# Reshaping a minibinder against a MaoC-like hydratase

The surface that this binder covers is formed by helices, loops and short stretches of strand. Acidic side chains cluster on one part of it, while another presents a tryptophan, a valine, a proline and histidines to any group that can lie against them. Amides, an arginine and exposed backbone offer further polar partners. The surface belongs to a hydratase with a MaoC-like domain from Gammaproteobacteria.

Target sequence: MSIPVPSNCMSIDDLSIGMRKEKTYTIEHEDAVQFSKMSGDWNPAHHDEDYAAQSIFKQRVAHGMFSVIQFSGILGMDLPGLGTLWLKQSVEFLRPAFFGNQYRAVVEVLAINKENNTVTFSTECFDQEGNKIITGEAVVKPIPAKLKAKTN

Starting binder, 69 residues in three helices: VSPGNKRDQESVAQARENVRRFSSPEEEKRYLELKKRMPNPKNRNFKEDFQEAYAIKKKAKARAEAAAQ

Here is the predicted structure of the unmutated complex.
Amino acid sequence: MSIPVPSNCMSIDDLSIGMRKEKTYTIEHEDAVQFSKMSGDWNPAHHDEDYAAQSIFKQRVAHGMFSVIQFSGILGMDLPGLGTLWLKQSVEFLRPAFFGNQYRAVVEVLAINKENNTVTFSTECFDQEGNKIITGEAVVKPIPAKLKAKTN
Amino acid sequence: VSPGNKRDQESVAQARENVRRFSSPEEEKRYLELKKRMPNPKNRNFKEDFQEAYAIKKKAKARAEAAAQ
């Protein structure tokens, strides 16, 4: 694998229902500090172990949105990749994510609308036991085929 | 307690050890004061307290790493 990692550039004609891509990620507490800086969400549940010990989870919990932003990387870099516009995102948070654990973010093509150049993806995250922690859907607009031809 | 939570809890313990060993007495006293205040649900200054405590912790970690070389 090279450094940098190659990205894809797929128009709607390159896509088929059932195409999928996934990535593995781990959430470190240092990531939560950066996310708080970017988002303004400094809730102590994400940061203070003694505060979180008073909660139902008994431990610090990661920002749920940290898992959601992983889809942006897959959609924007890999499937469909460069030139993709993220239009809509639905999200349901099913289980908490905790620091130091490994998770998977998965996107899969559910529907293709060539008339308006949009593609619907399922967007889901899983823990190491295979439980869903996030479910949802994204609607994206891949790079138009005409524009992709100019970038080759 | 999940395996990732155990690793995270060990990281928290290591941070406190670094502050104890490698911070000045004034820094350690301030860190402990902040850590005592931070879990209070009525604390309206958590962000500021955390940022200050985090800076002390990061400095202590850097000193610990330098001492190990």

In the starting model, helix 1 of the binder makes mostly polar contacts: its Arg7, Asp8 and Arg16 form salt bridges with target Glu28, Arg60 and Asp50, respectively. Helix 2 sets Lys35, Met38 and Pro39 against the target's stretch from Asp48 to Tyr51. Helix 3 lays Phe46, Lys47, Phe50, Gln51 and Tyr54 over the region around target Val33, Trp42 and His47.

Every structure and outcome described here is computed, and none rests on a binding measurement. A script chooses the mutations, and each variant is built on the best design so far and compared with it.

## Pro39→Ala

Replacing Pro39 of binder helix 2 with alanine greatly reduces predicted binding. The proline rests against target Asp50 and Tyr51, and its backbone forms a hydrogen bond with target Gln54. With alanine, the binder cannot be placed reliably. Proline supplies both a nonpolar ring and a backbone restraint, and either might be missed here. The starting design is kept.

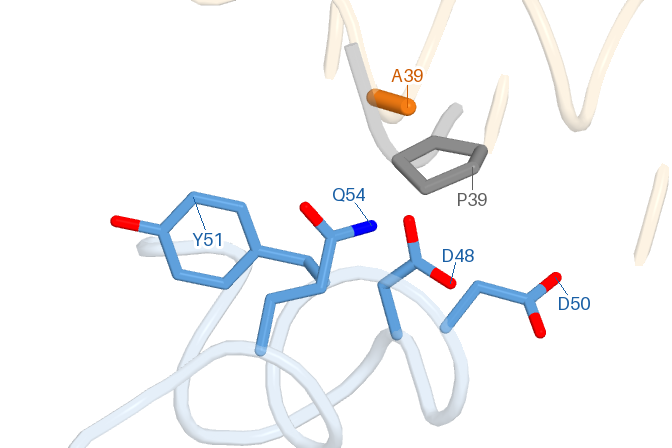
Pro39→Ala, with the old side chain in gray, the new one in orange, and target Asp48, Asp50, Tyr51 and Gln54 in blue. Here and below, any dashes link polar atoms that lie close in one sampled model; some don't hold up in repeat predictions, and the text doesn't count them.

## Met38→Pro

Met38→Pro, at the neighboring binder position, brings a large predicted loss. Methionine lies against target Asp48, whereas the variant has no dependable bound arrangement. Proline lacks the amide hydrogen used in helical hydrogen bonding, so it may distort helix 2 as well as remove a long side chain. Methionine stays.

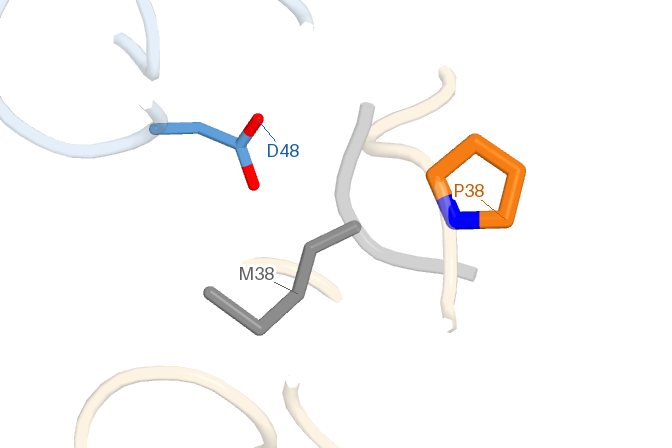
Met38→Pro beside target Asp48.

## Asn5→Ser

With Asn5→Ser in binder helix 1, predicted affinity rises. Asparagine forms a hydrogen bond to target Gln59; serine keeps that partner and also bonds to target Asn101. A compact hydroxyl can both donate and accept hydrogen bonds, which plausibly suits a position next to these amides. Ser5 is carried forward.

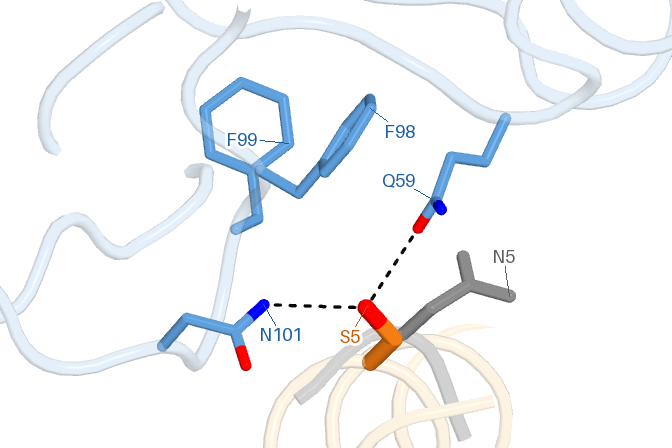
Asn5→Ser among target Gln59, Phe98, Phe99 and Asn101.

## Pro39→Ala with Ser5 in place

Pro39→Ala, now made in the Ser5 binder, underperforms in silico by a wide margin. Proline's contacts with target Asp50, Tyr51 and Gln54 again give way to an uncertain placement. The new hydrogen bonding in helix 1 apparently does not offset this change in helix 2, and the mutation is dropped.

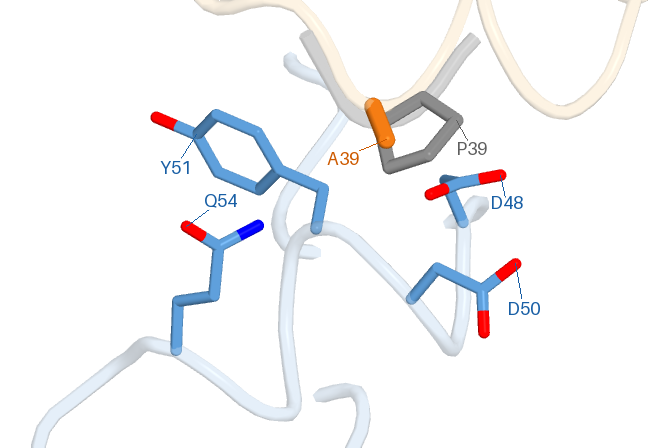
Pro39→Ala with target Asp48, Asp50, Tyr51 and Gln54.

## Lys47→Leu

Predicted binding is reduced by Lys47→Leu in binder helix 3. Both side chains lie against target Trp42, but binder Gln51 loses its own contact with that ring in the variant. Lysine can stretch its flexible chain along an indole and bring a positive charge near it; branched, neutral leucine may fit less well and disturb its neighbor. Lysine is retained.

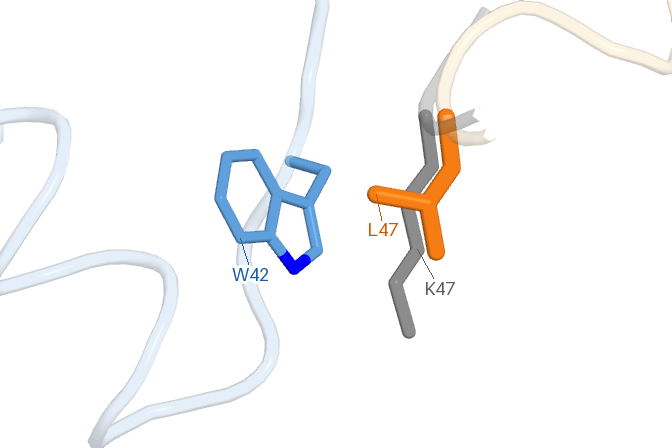
Lys47→Leu next to target Trp42.

## Met38→Asn

When binder Met38 becomes asparagine, predicted affinity falls steeply. Asparagine touches target Asp48 as methionine does, so the contacts alone do not explain the loss. One possibility is that a short polar amide cannot fill the space occupied by a long nonpolar chain. The variant is set aside.

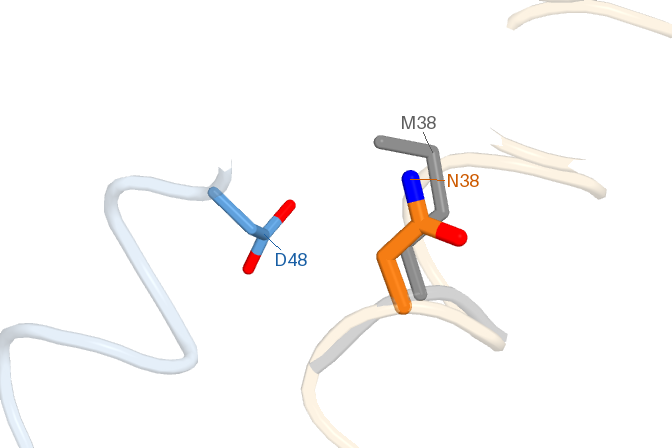
Met38→Asn next to target Asp48.

## Lys47→Gly

Lys47→Gly in the binder produces a large predicted loss. Glycine has no side chain to lay against target Trp42, and the model no longer settles on a trustworthy complex. Because glycine also favors helices poorly, a loosened helix 3 may contribute. The Ser5 design remains the best so far.

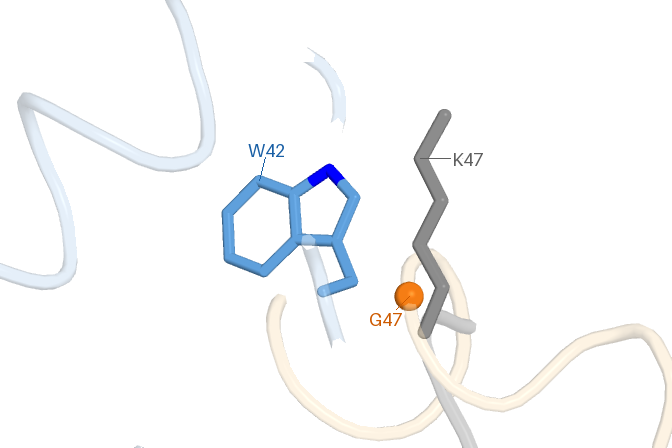
Lys47→Gly with target Trp42.

## Lys57→Glu

The charge reversal Lys57→Glu, farther along binder helix 3, improves predicted binding. Lysine only grazes target His29, and glutamate has no persistent target partner. Elsewhere, binder Arg16 gains a salt bridge with target Glu49. The benefit may therefore be indirect, perhaps through a small shift in how the helices sit. Glu57 joins Ser5 in the best design so far.

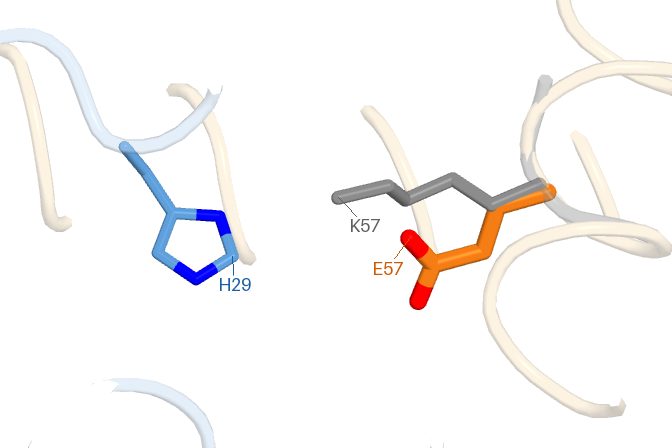
Lys57→Glu near target His29.

## Ser11→Thr/Pro39→Ile/Lys47→Leu

Ser11→Thr/Pro39→Ile/Lys47→Leu alters each binder helix, and predicted binding is greatly reduced. Beforehand, Ser11 brushes target Arg60, Pro39 meets target Asp50, Tyr51 and Gln54, and Lys47 lies on target Trp42. Afterward, the complex is too uncertain to assign contacts. Leu47 is unfavorable alone in an earlier design, but the share of each mutation here is unknown. None is kept.

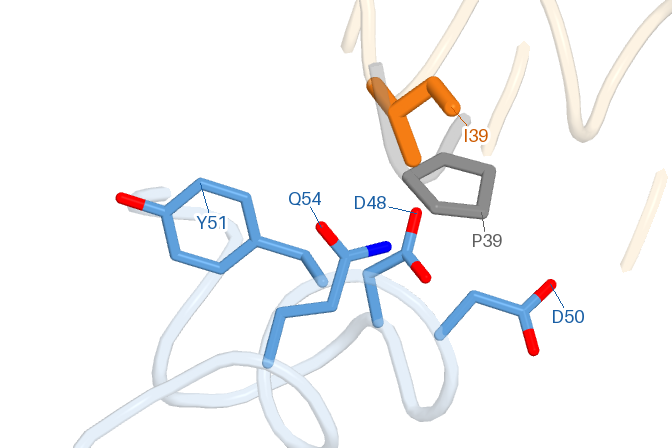
Pro39→Ile with target Asp48, Asp50, Tyr51 and Gln54.

## Phe50→His

Phe50→His in binder helix 3 sharply lowers predicted affinity. The phenyl ring nestles among target His29, Val33, Trp42 and His47, whereas histidine retains only His47. Binder Met38 also loses target Asp48, and binder Gln51 loses target Trp42. A smaller, more polar ring probably fills this site poorly, with effects that spread along the interface. Phenylalanine stays.

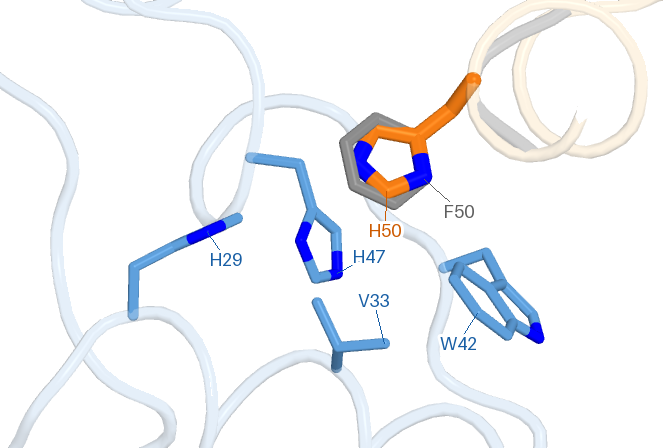
Phe50→His among target His29, Val33, Trp42 and His47.

## Lys6→Arg

Lys6→Arg in binder helix 1 leaves predicted binding essentially unchanged. Neither side chain has a lasting contact with the target, and the positive charge is conserved, which likely explains the indifference. The mutation is not adopted.

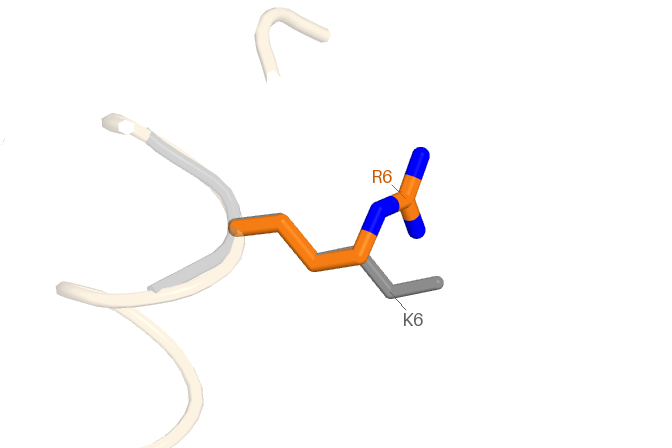
Lys6→Arg, with no target residue close enough to be drawn.

## Met38→Arg

The binder carrying Met38→Arg strongly underperforms in silico. Where methionine touches target Asp48, arginine instead lies against target Asp50 and forms a salt bridge with it. Binder Pro39 shifts from target Asp50 to Pro44 and Asp48, and binder Lys35 loses its salt bridge to Asp48. The new charge pair seems not to repay the rearrangement around it. Met38 is retained, and the results for proline, asparagine and arginine together suggest a need for a long, uncharged chain.

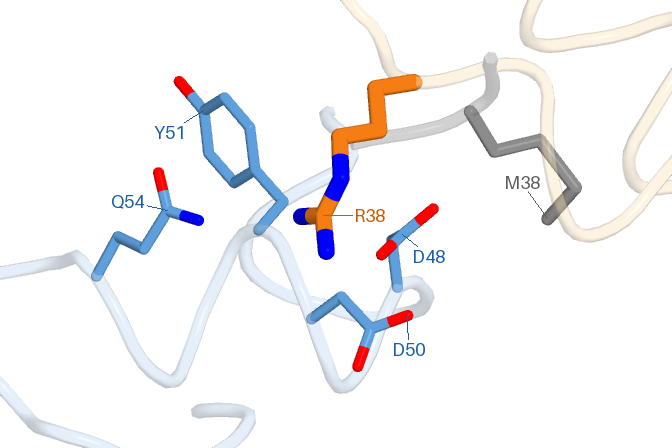
Met38→Arg with target Asp48, Asp50, Tyr51 and Gln54.

## Arg7→Glu

Predicted affinity falls with Arg7→Glu in binder helix 1. Arginine forms a hydrogen bond to the backbone of target Gly100, which glutamate scarcely reaches. A carboxylate cannot donate to a backbone carbonyl, and it may also be repelled by nearby target Glu28. Arginine is kept.

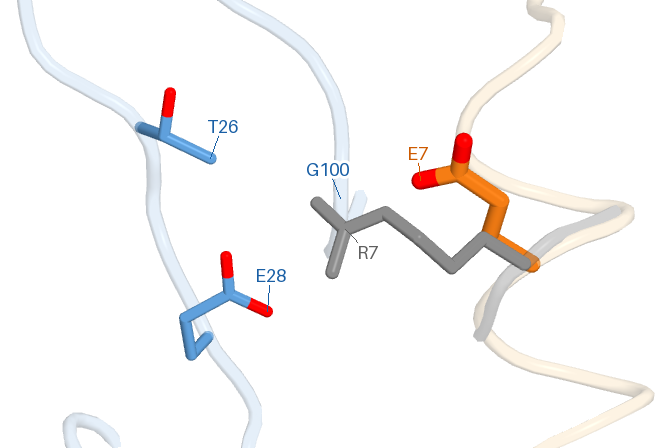
Arg7→Glu near target Thr26, Glu28 and Gly100.

## Asp8→Ser/Met38→Arg/Lys47→Arg

A large predicted loss follows Asp8→Ser/Met38→Arg/Lys47→Arg. In the best design so far, binder Asp8 pairs with target Arg60 and rests on target Phe99, while binder Met38 and Lys47 meet target Asp48 and Trp42. The variant cannot be positioned with confidence. Arg38 alone is costly enough that it could account for the result, so the other mutations cannot be judged separately. All three are discarded.

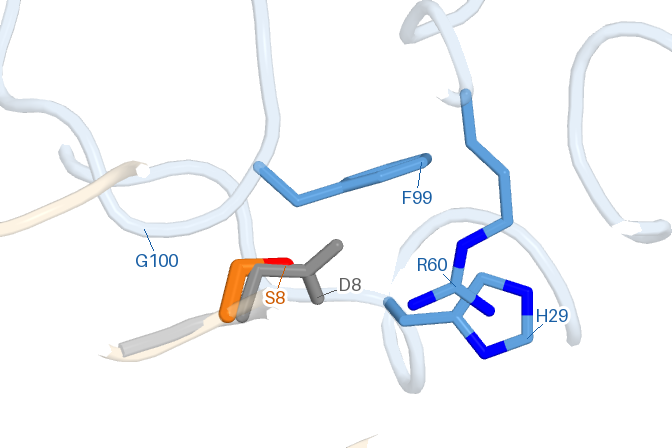
Asp8→Ser with target His29, Arg60, Phe99 and Gly100.

## Asp8→Glu

Lengthening binder Asp8 to glutamate reduces predicted binding. The salt bridge with target Arg60 and the contact with target Phe99 both survive. However, target Asn101 now forms a hydrogen bond with the backbone of binder Gly4 and gives up the one with binder Ser5. The extra methylene may nudge helix 1 out of its preferred position. Aspartate stays.

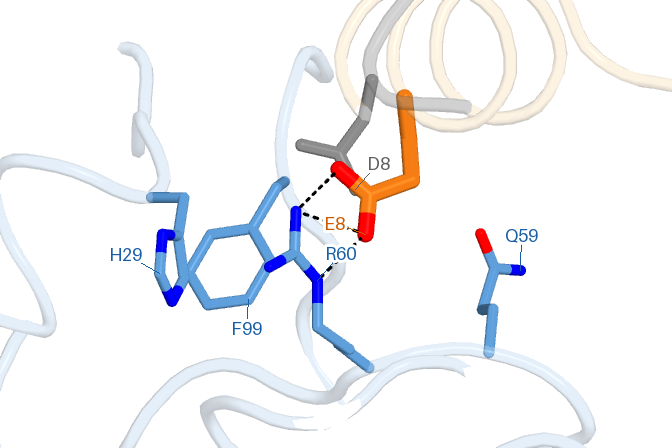
Asp8→Glu with target His29, Gln59, Arg60 and Phe99.

## Ser5→Phe/Pro39→Arg/Phe46→Thr

With Ser5→Phe/Pro39→Arg/Phe46→Thr in the binder, predicted affinity drops far. The mutations remove the hydroxyl that bonds to target Gln59 and Asn101, the proline beside target Asp50 and Tyr51, and the ring that covers target Pro44, His47 and Asp48. No reliable complex emerges, and any of these changes could be responsible. The variant is not carried forward.

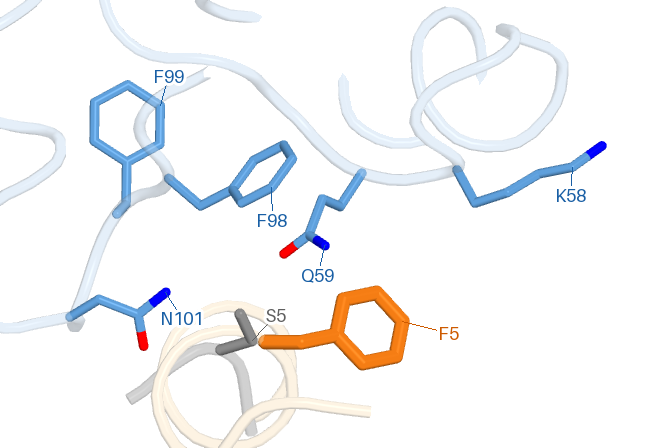
Ser5→Phe among target Lys58, Gln59, Phe98, Phe99 and Asn101.

## Phe50→Tyr

Phe50→Tyr in the binder gives a predicted loss. Tyrosine keeps phenylalanine's contacts with target Val33, Trp42 and His47 but loses His29. The added hydroxyl may be awkward to accommodate. The penalty is milder than for histidine, consistent with a site that prefers a nonpolar ring of phenylalanine's size. Phe50 is retained.

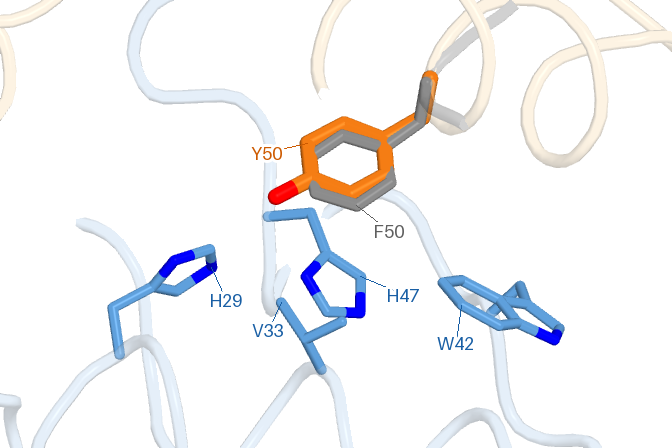
Phe50→Tyr among target His29, Val33, Trp42 and His47.

## Gly4→His/Phe46→Val/Phe50→His

Gly4→His/Phe46→Val/Phe50→His greatly reduces predicted binding. Binder Gly4 skims target Phe99, Gly100 and Asn101, while the two phenylalanines of helix 3 share target His47 and cover its surroundings. The variant's placement is uncertain. His50 is very unfavorable by itself, so this result says little about positions 4 and 46. The Ser5/Glu57 design stands.

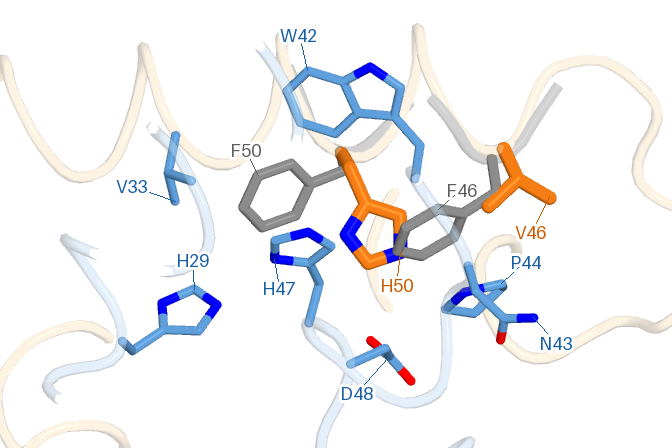
Phe50→His and Phe46→Val, with the variant laid onto the earlier design's pose, beside target His29, Val33, Trp42, Pro44, His47 and Asp48.

## Phe22→Leu/Glu28→Tyr/Pro39→Ala

The binder with Phe22→Leu/Glu28→Tyr/Pro39→Ala outperforms the best design so far in silico. Binder positions 22, in helix 1, and 28, in helix 2, make no sustained target contact before or after. Ala39 keeps proline's contact with target Asp50 and the backbone hydrogen bond to target Gln54, but no longer touches target Tyr51. Binder Arg16 now also lies against target Glu49, while binder Gln51 leaves target Trp42.

These contacts do not clearly explain the gain, given that Pro39→Ala alone causes large predicted losses in two earlier designs. Leu22 or Tyr28 may adjust the helical bundle so that alanine is tolerated. So may Glu57, which is absent from both earlier tests. No single mutation can take the credit, and all three are kept.

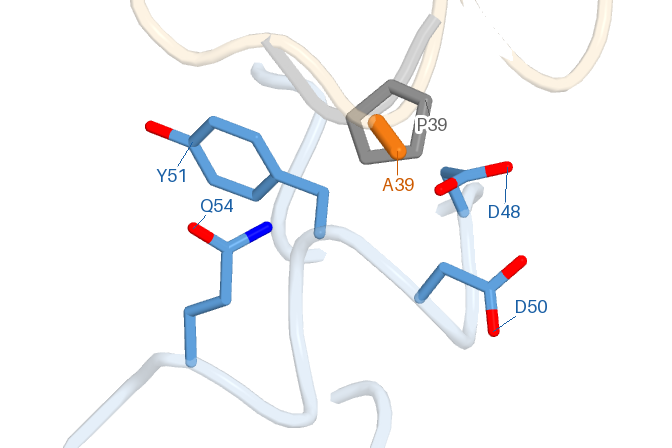
Pro39→Ala beside target Asp48, Asp50, Tyr51 and Gln54.

## The resulting design

The best design overall carries Asn5→Ser/Phe22→Leu/Glu28→Tyr/Pro39→Ala/Lys57→Glu. Its predicted binding is greatly improved over the start, and its interface is modelled with confidence.

Final sequence: VSPGSKRDQESVAQARENVRRLSSPEEYKRYLELKKRMANPKNRNFKEDFQEAYAIEKKAKARAEAAAQ

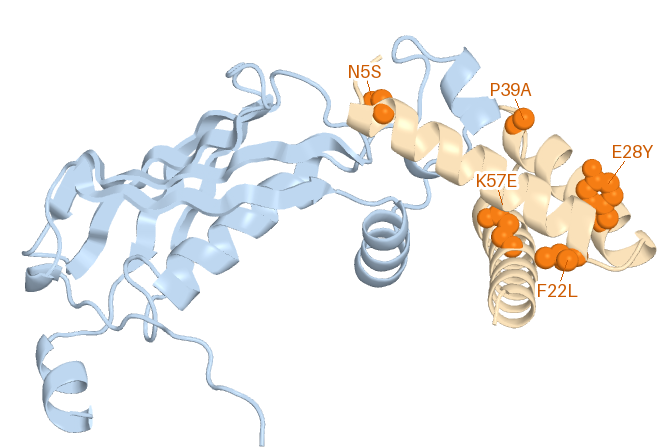
The whole final complex, with the target in pale blue, the binder in pale orange, and the side chains that differ from the start as orange spheres.

## What this target wants from a binder

At the site formed by target His29, Val33, Trp42 and His47, the predictions favor phenylalanine at binder position 50 over the more polar tyrosine and, especially, histidine. Against target Trp42, they prefer lysine at binder position 47 to leucine or glycine. Binder Phe46 and Tyr54 extend this packing, although neither is tested alone.

Along the target's acidic Asp48, Glu49 and Asp50, the favored design supplies positive charge from binder Arg16 and Lys35 and keeps an uncharged methionine at position 38. Binder position 39 touches target Asp50 and bonds through its backbone to target Gln54. Proline serves there, and alanine is favored only in the final combination, where binder Pro41 lies against target Tyr51.

In binder helix 1, the predictions favor closely fitted polar groups: a small hydroxyl at position 5 for target Gln59 and Asn101, arginine at 7 for target Glu28 and the Gly100 backbone, and the shorter acid, aspartate, at 8 for target Arg60.

They argue against proline, asparagine or arginine at binder position 38, glycine at 47, a negative charge at 7 and a polar ring at 50. They also caution against judging a mutation by its own contacts, since a salt bridge that is gained or preserved can accompany a predicted loss when neighboring contacts shift.